Designing a nanobody against a PCC domain

How does a binder grip a surface crowded with charge? The site on this PCC domain-containing protein from Actinoplanes mixes arginines and glutamates with small nonpolar patches, across a helix, several strands and a proline-rich tail. Covering polar groups strips away their water, a cost that the binder has to repay with suitable partners.

Target sequence: MDIESDGSRIFVRVDRGEDVVATVRLAVERLDLSAAVVTSGVGMVQAAELGSAAGGGKRSFPGLLDLSSLSGSVLRRHGTQVARLQAVLNDARNRTVGGRLIAARCHGVVGVLLAAVDLSMDVSEPPR

Starting nanobody: EVQLVESGGGLVQAGGSLRLSCVASGITIEFLPLAWYRQPPGNERDWVATIHLDVKKYADSVKGRFTVSRDNAKNTLYLQMNSLEPEDTATYYCWDDNYEIWGQGTLVTVSS

Nothing here is measured: all structures and binding effects are computed predictions. Numbering runs sequentially along each chain, without an antibody scheme. Every swap is in the binder, and each step is compared with the incumbent, the best design so far.

1. Does I27D/N98Y/Y99V leave predicted binding intact? I27 in CDR1 has no steady contact. In CDR3, N98 hydrogen-bonds to target R25, R100 and I102, while Y99 hydrogen-bonds to target E49, and both rest against target I102. Result: No, predicted binding is severely impaired, and the starting design stays. No reliable pose emerges. Disrupted CDR3 hydrogen bonding is a plausible cause, but these swaps cannot be judged separately.

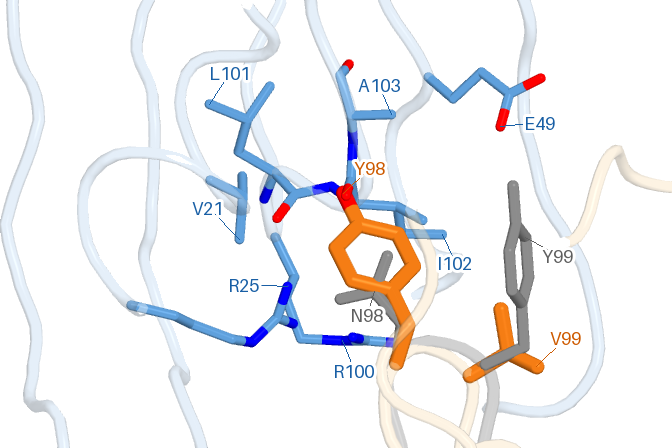
N98Y and Y99V laid onto the earlier pose near target R25, E49 and I102, with old side chains gray, new ones orange and target residues blue. These views use one predicted model apiece and draw its polar contacts as dashes; some don't hold up in repeat predictions, and the text doesn't count them.

2. Would ordering D97E give us a better binder? D97 in CDR3 forms salt bridges with target R77 and R84 and touches target V82. Result: Yes, a better binder is predicted, and D97E becomes the incumbent. E97 keeps the R77 bridge but releases R84. At the tail, binder Y37 gains a hydrogen bond to target E125, and packing shifts from target P127 toward P126. The longer acid may let the whole binder settle more comfortably.

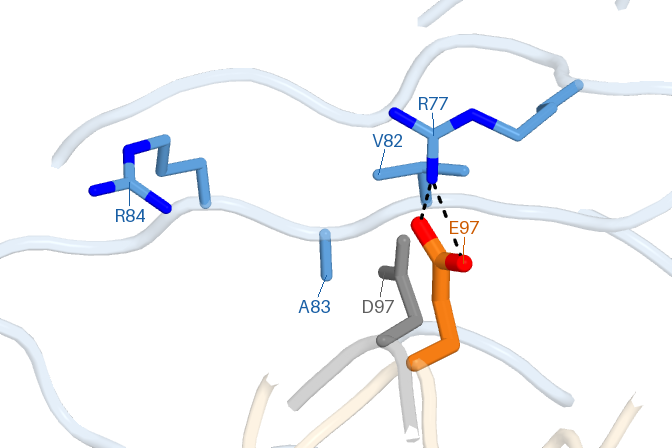
D97E with target R77, V82 and R84.

3. How does predicted affinity change with E100L? E100 in CDR3 forms salt bridges with target R84 and R100. Result: Predicted affinity falls, so E100 stays. Leucine lies against the same arginines but cannot balance their charge, which probably explains the loss. The tail contacts also slip back toward target P127.

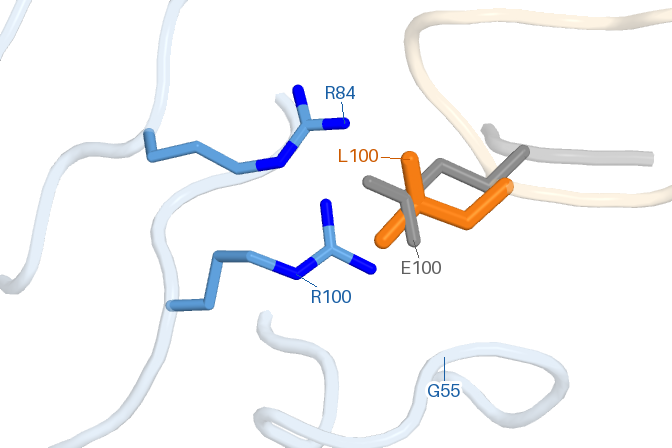
E100L with target R84 and R100.

4. Is V55I an improvement over the incumbent? V55 in CDR2 only grazes E29 on the target helix. Result: No, it is predicted to be on par, and V55 stays. Isoleucine makes fuller contact with target E29, but extra hydrocarbon against a charged side chain seems to earn little.

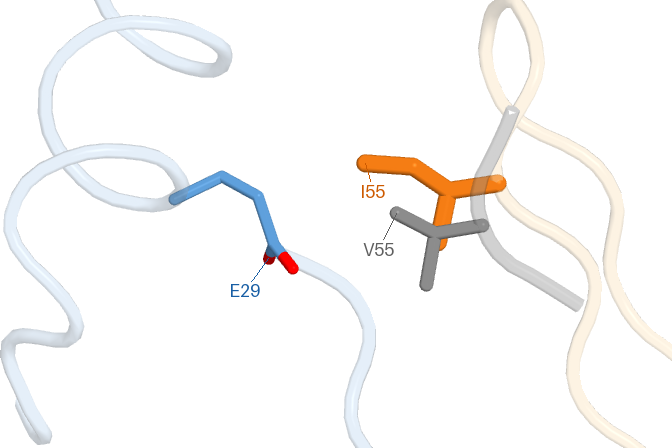
V55I with target E29.

5. Does N98W leave predicted binding intact? The side chain of N98 hydrogen-bonds to target R25 and the backbone of target I102, while its own backbone bonds to target R100. Result: No, predicted binding suffers badly, and N98 stays. The model finds no trustworthy placement for the binder. A bulky indole probably can neither fit here nor reproduce the amide's bonding.

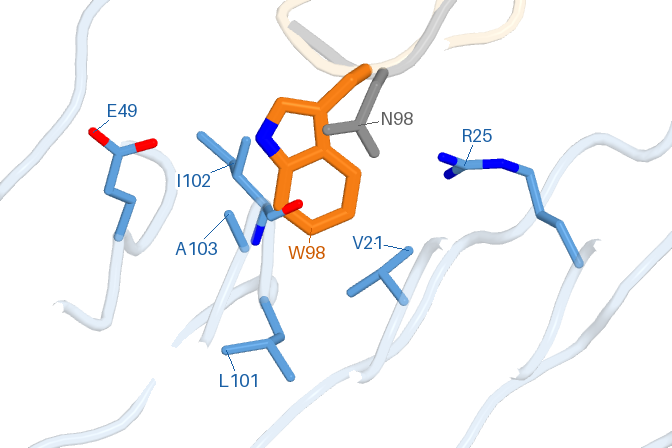
N98W laid onto the earlier pose near target V21, R25 and I102.

6. Would ordering F31E give us a better binder? F31 in CDR1 lightly brushes A22 and R25 on the target helix. Result: No, a worse binder is predicted, so F31 stays. E31 finds no lasting partner, even with target R25 nearby, and the tail contacts again slip toward P127. The small nonpolar patch at target A22 probably suits a hydrophobic neighbor better than a charge.

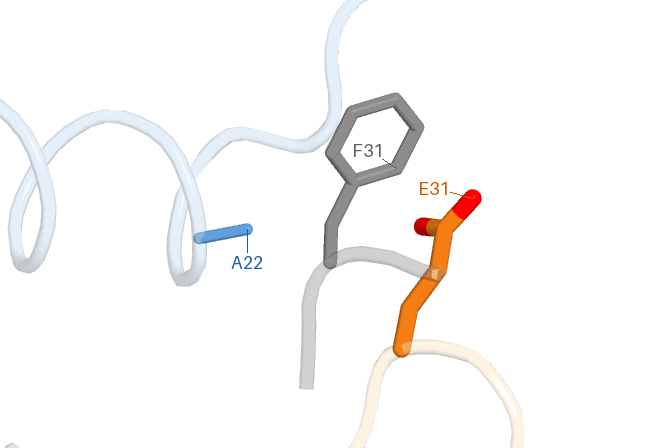
F31E with target A22.

7. What happens to predicted affinity when F31L replaces that same lightly touching ring? Result: Predicted affinity holds steady, and the incumbent keeps F31. Leucine sits against target A22, and its backbone hydrogen-bonds to target R25. Together with step 6, this suggests that nonpolar character matters here more than aromaticity.

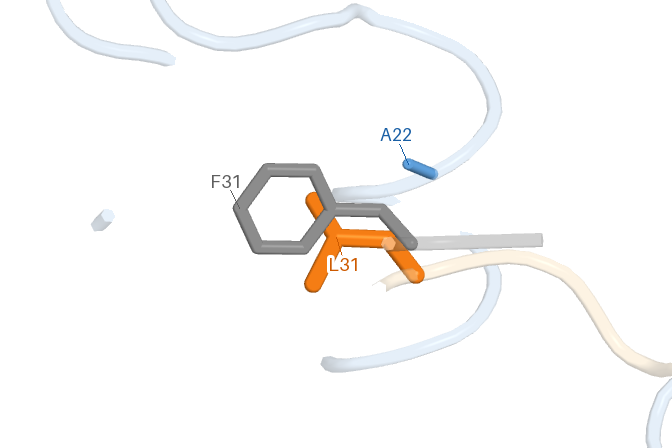
F31L with target A22.

8. Is P33T an improvement over the incumbent? P33 in CDR1 rests against target R25. Result: Yes, a predicted improvement, and P33T is carried forward. Threonine hydrogen-bonds to target R25. In CDR2, H52 gains a hydrogen bond to the backbone of target A22, and K57 gains a salt bridge to target E29. The benefit may come from the new hydroxyl, or from removing proline's constraint so that the loops settle against the helix.

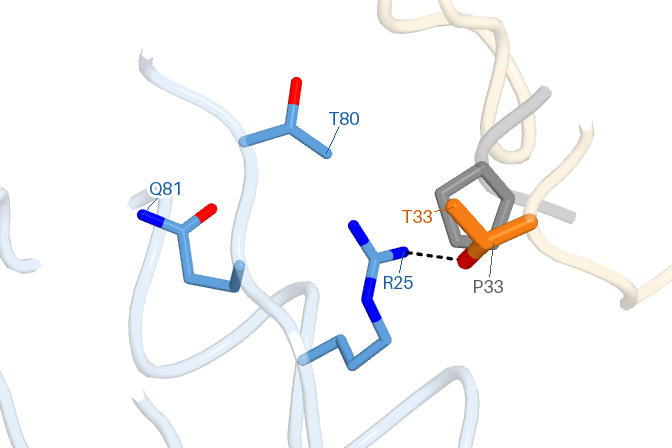
P33T with target R25, T80 and Q81.

9. Does V55I leave predicted binding intact in this new setting, where V55 already leans on target E29? Result: Yes, predicted binding is essentially untouched, and V55 stays. Isoleucine makes the same contact, so its extra carbon apparently has nothing useful to fill.

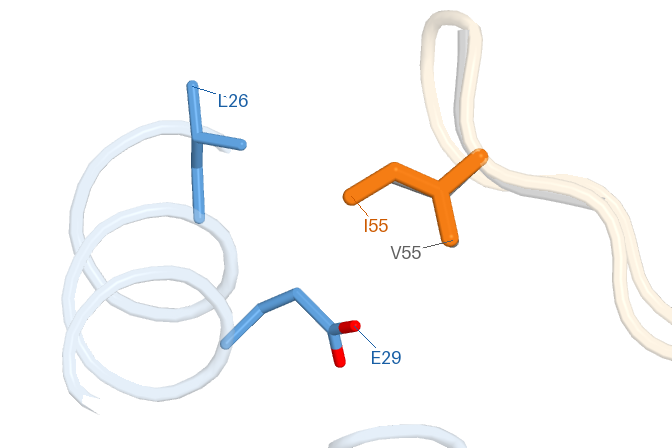
V55I with target L26 and E29.

10. Would ordering K57N give us a better binder? K57 in CDR2 forms a salt bridge with target E29. Result: No, a far worse binder is predicted, so K57 stays. Asparagine hydrogen-bonds to target T80, and the backbone of binder G26 picks up target K58. Neither seems to compensate for losing the charged partner of E29.

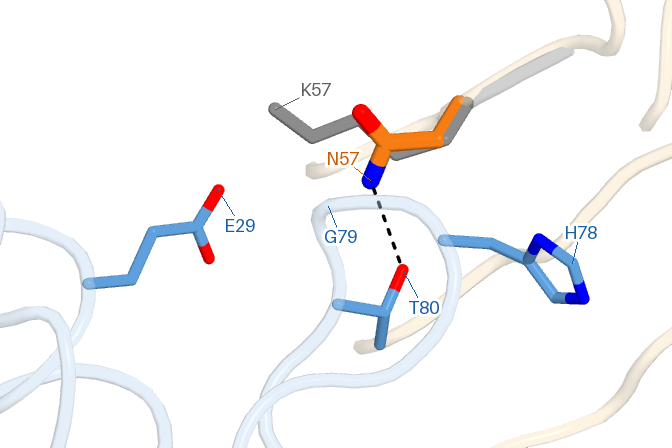
K57N with target E29, G79 and T80.

11. How does predicted affinity change with T33L/V55I/K56I? T33 hydrogen-bonds to target R25, V55 touches target E29, and K56 in CDR2 has no steady contact. Result: Predicted affinity rises, and all three swaps join the incumbent. L33 gives up the hydrogen bond but spans target R25, T80 and V82. I55 still touches E29, I56 finds no partner, and the backbone of binder G26 bonds to target K58. Broader nonpolar packing by L33 is an attractive explanation, but no variant isolates it.

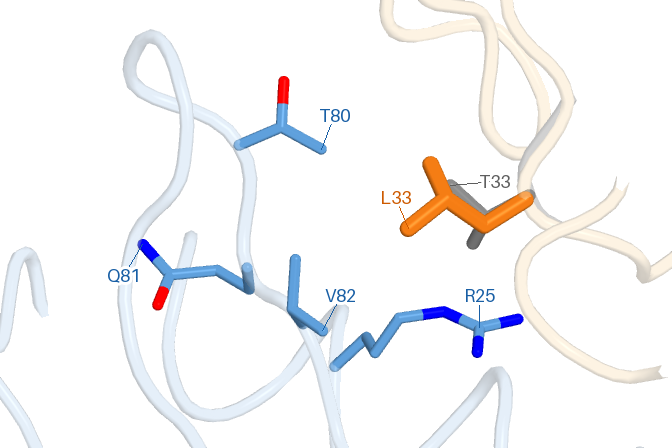
T33L with target R25, T80 and V82.

12. Is K57R an improvement over the incumbent? K57 now bridges to target E29 and hydrogen-bonds to the backbone of target G79. Result: No, it is a predicted step backward, and lysine stays. Arginine preserves those interactions and adds packing on target G79 and T80, so the local contacts do not explain the loss. The tail contacts slip toward P127, hinting that the larger group nudges the whole binder.

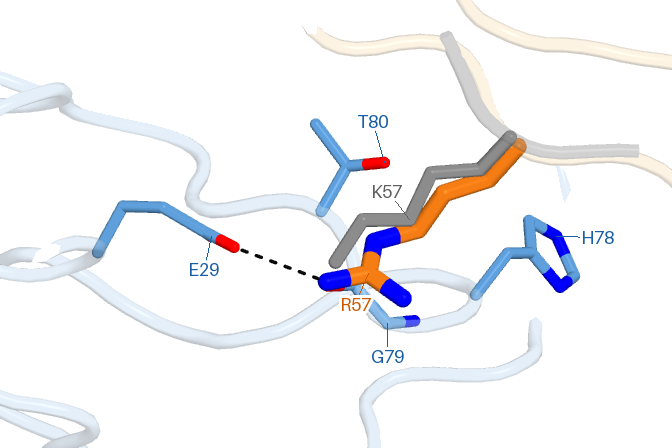
K57R with target E29, G79 and T80.

13. Does L32V leave predicted binding intact? L32 in CDR1 makes only glancing contact with target R25. Result: Yes, predicted binding is about the same, and L32 stays. Valine touches R25 just as lightly, while binder L33 loses contact with target V82. This side chain seems to contribute little directly.

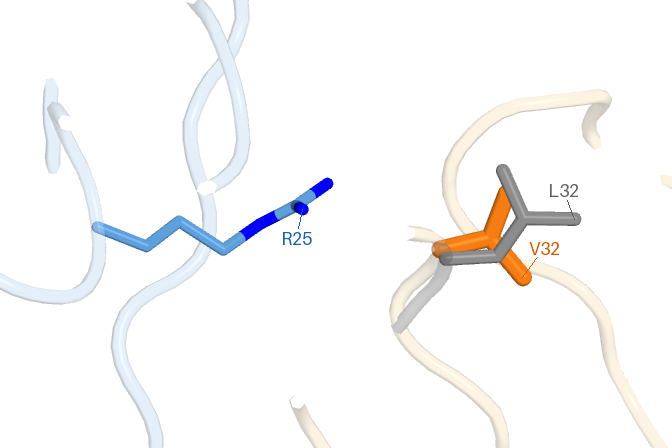
L32V with target R25.

14. Would ordering G26E give us a better binder? G26 in CDR1 hydrogen-bonds through its backbone to target K58. Result: No, an equivalent binder is predicted, so glycine stays. Glutamate merely skims K58, without a salt bridge or the backbone bond. This edge of the interface probably matters little, and a nearby opposite charge does not guarantee pairing.

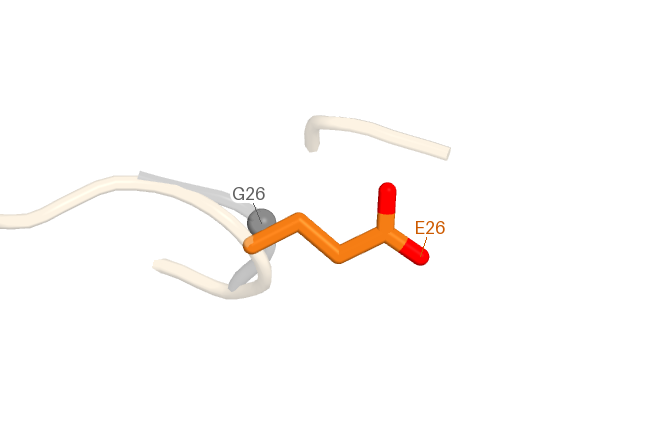
G26E, with no target residue close enough to be drawn.

15. How does predicted affinity change with N98Q? The amide of N98 still links target R25 to the backbone of target I102. Result: Predicted affinity falls sharply, and N98 stays. Glutamine keeps the backbone bond to target R100 and touches I102, but the side-chain hydrogen bonds vanish. One more methylene probably carries the amide past its partners.

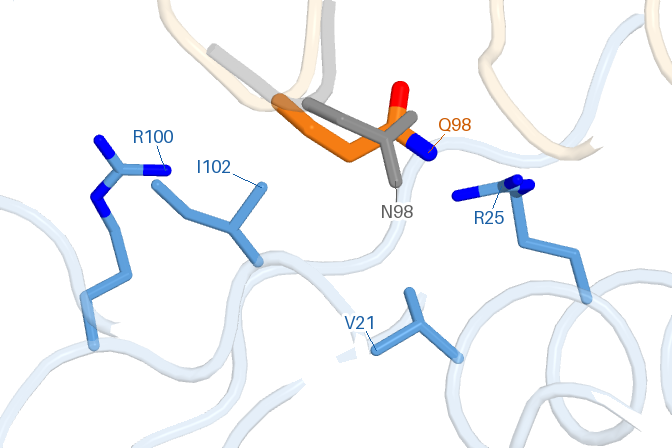
N98Q with target R25, R100 and I102.

16. Is N98A, which trims that same amide to a methyl group, an improvement over the incumbent? Result: No, it is a large predicted step backward, and N98 stays. Alanine also keeps the backbone bond to target R100 and touches target I102, while binder E97 picks up a salt bridge to target R25. Since smaller and larger replacements both fare badly, crowding alone is an unlikely explanation. The precisely placed amide appears to be what counts.

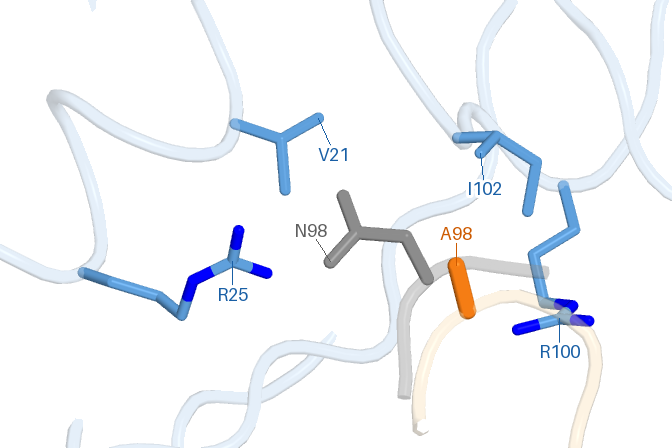
N98A with target R25, R100 and I102.

17. Does H52F leave predicted binding intact? H52 in CDR2 lies against target A22 and R25, hydrogen-bonding to R25 and the backbone of A22. Result: No, it impairs predicted binding, so H52 stays. Phenylalanine covers target A22, R25 and L26 but cannot make those hydrogen bonds, and binder K57 loses its bridge to target E29. The helix seems to need a polar ring here.

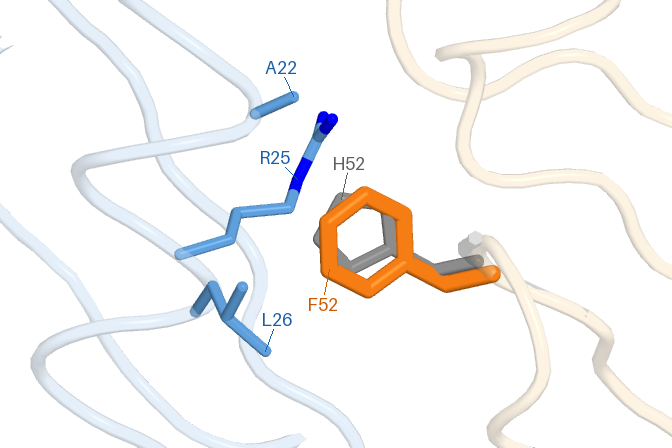
H52F with target A22, R25 and L26.

18. Would ordering I55N/W95I/Y99R give us a better binder? I55 touches target E29, and W95 in CDR3 rests on target P126. Y99 hydrogen-bonds to target E49 and lies against target K58 and I102. Result: No, a much worse binder is predicted, and none of the swaps is kept. No dependable pose is found. Losing two aromatic contacts and placing arginine near target K58 could both hurt, but the blame cannot be divided.

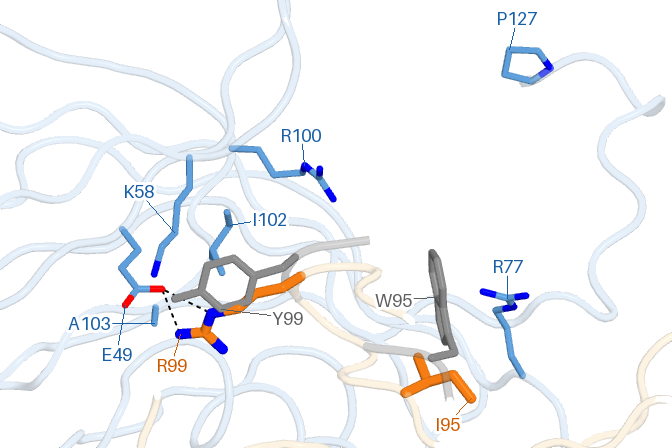
Y99R and W95I with target E49, K58, I102 and P127.

19. How does predicted affinity change with Y99F, which removes only the hydroxyl that bonds to target E49? Result: Predicted affinity falls steeply, and tyrosine stays. The ring still lies against target K58 and I102 and adds target G56, but the E49 bond is gone, and binder E100 loses its bridge to target R100. The hydroxyl probably both satisfies E49 and holds CDR3 in register.

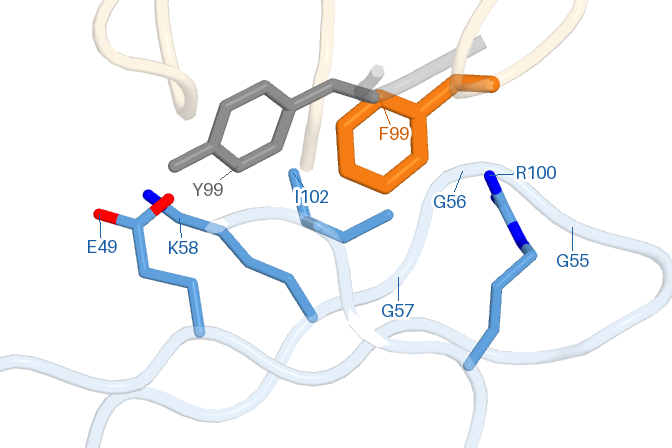
Y99F with target E49, G56, K58 and I102.

The best design overall comes from step 11. It differs from the start by P33L/V55I/K56I/D97E and is predicted to bind far better, with a confidently modelled interface.

Final nanobody: EVQLVESGGGLVQAGGSLRLSCVASGITIEFLLLAWYRQPPGNERDWVATIHLDIIKYADSVKGRFTVSRDNAKNTLYLQMNSLEPEDTATYYCWDENYEIWGQGTLVTVSS

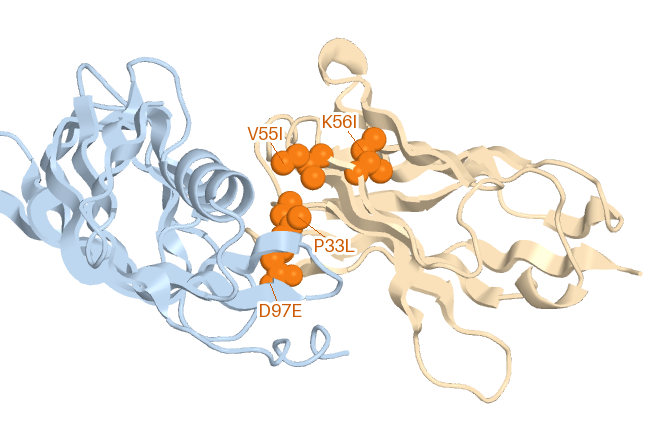
The whole final complex, with the target pale blue, the binder pale orange and side chains that differ from the start as orange spheres.

What, then, does this target want? The predictions favor precise polar contacts from CDR3: asparagine at 98 for target R25 and the I102 backbone, and tyrosine at 99 for target E49. Glutamates flank them, with binder E97 meeting target R77 and binder E100 meeting target R84 and R100.

Along the helix, the predictions favor a hydrogen-bonding histidine at binder position 52, lysine at 57 opposite target E29, and a nonpolar side chain at 31. At 33, threonine beats proline, and leucine serves in the best design, although it arrives with other swaps. Binder Y37, W95 and W102 hold the target's tail, but none is tested alone. Positions 26, 32 and 55 tolerate the single swaps tried without predicted gain.

The predictions argue against resizing N98, removing the Y99 hydroxyl, trading H52 or E100 for plain hydrocarbon, or putting an acid at 31. Even similar-looking replacements such as N98Q and K57R are disfavored, so a side chain needs the proper reach and shape as well as the proper chemistry.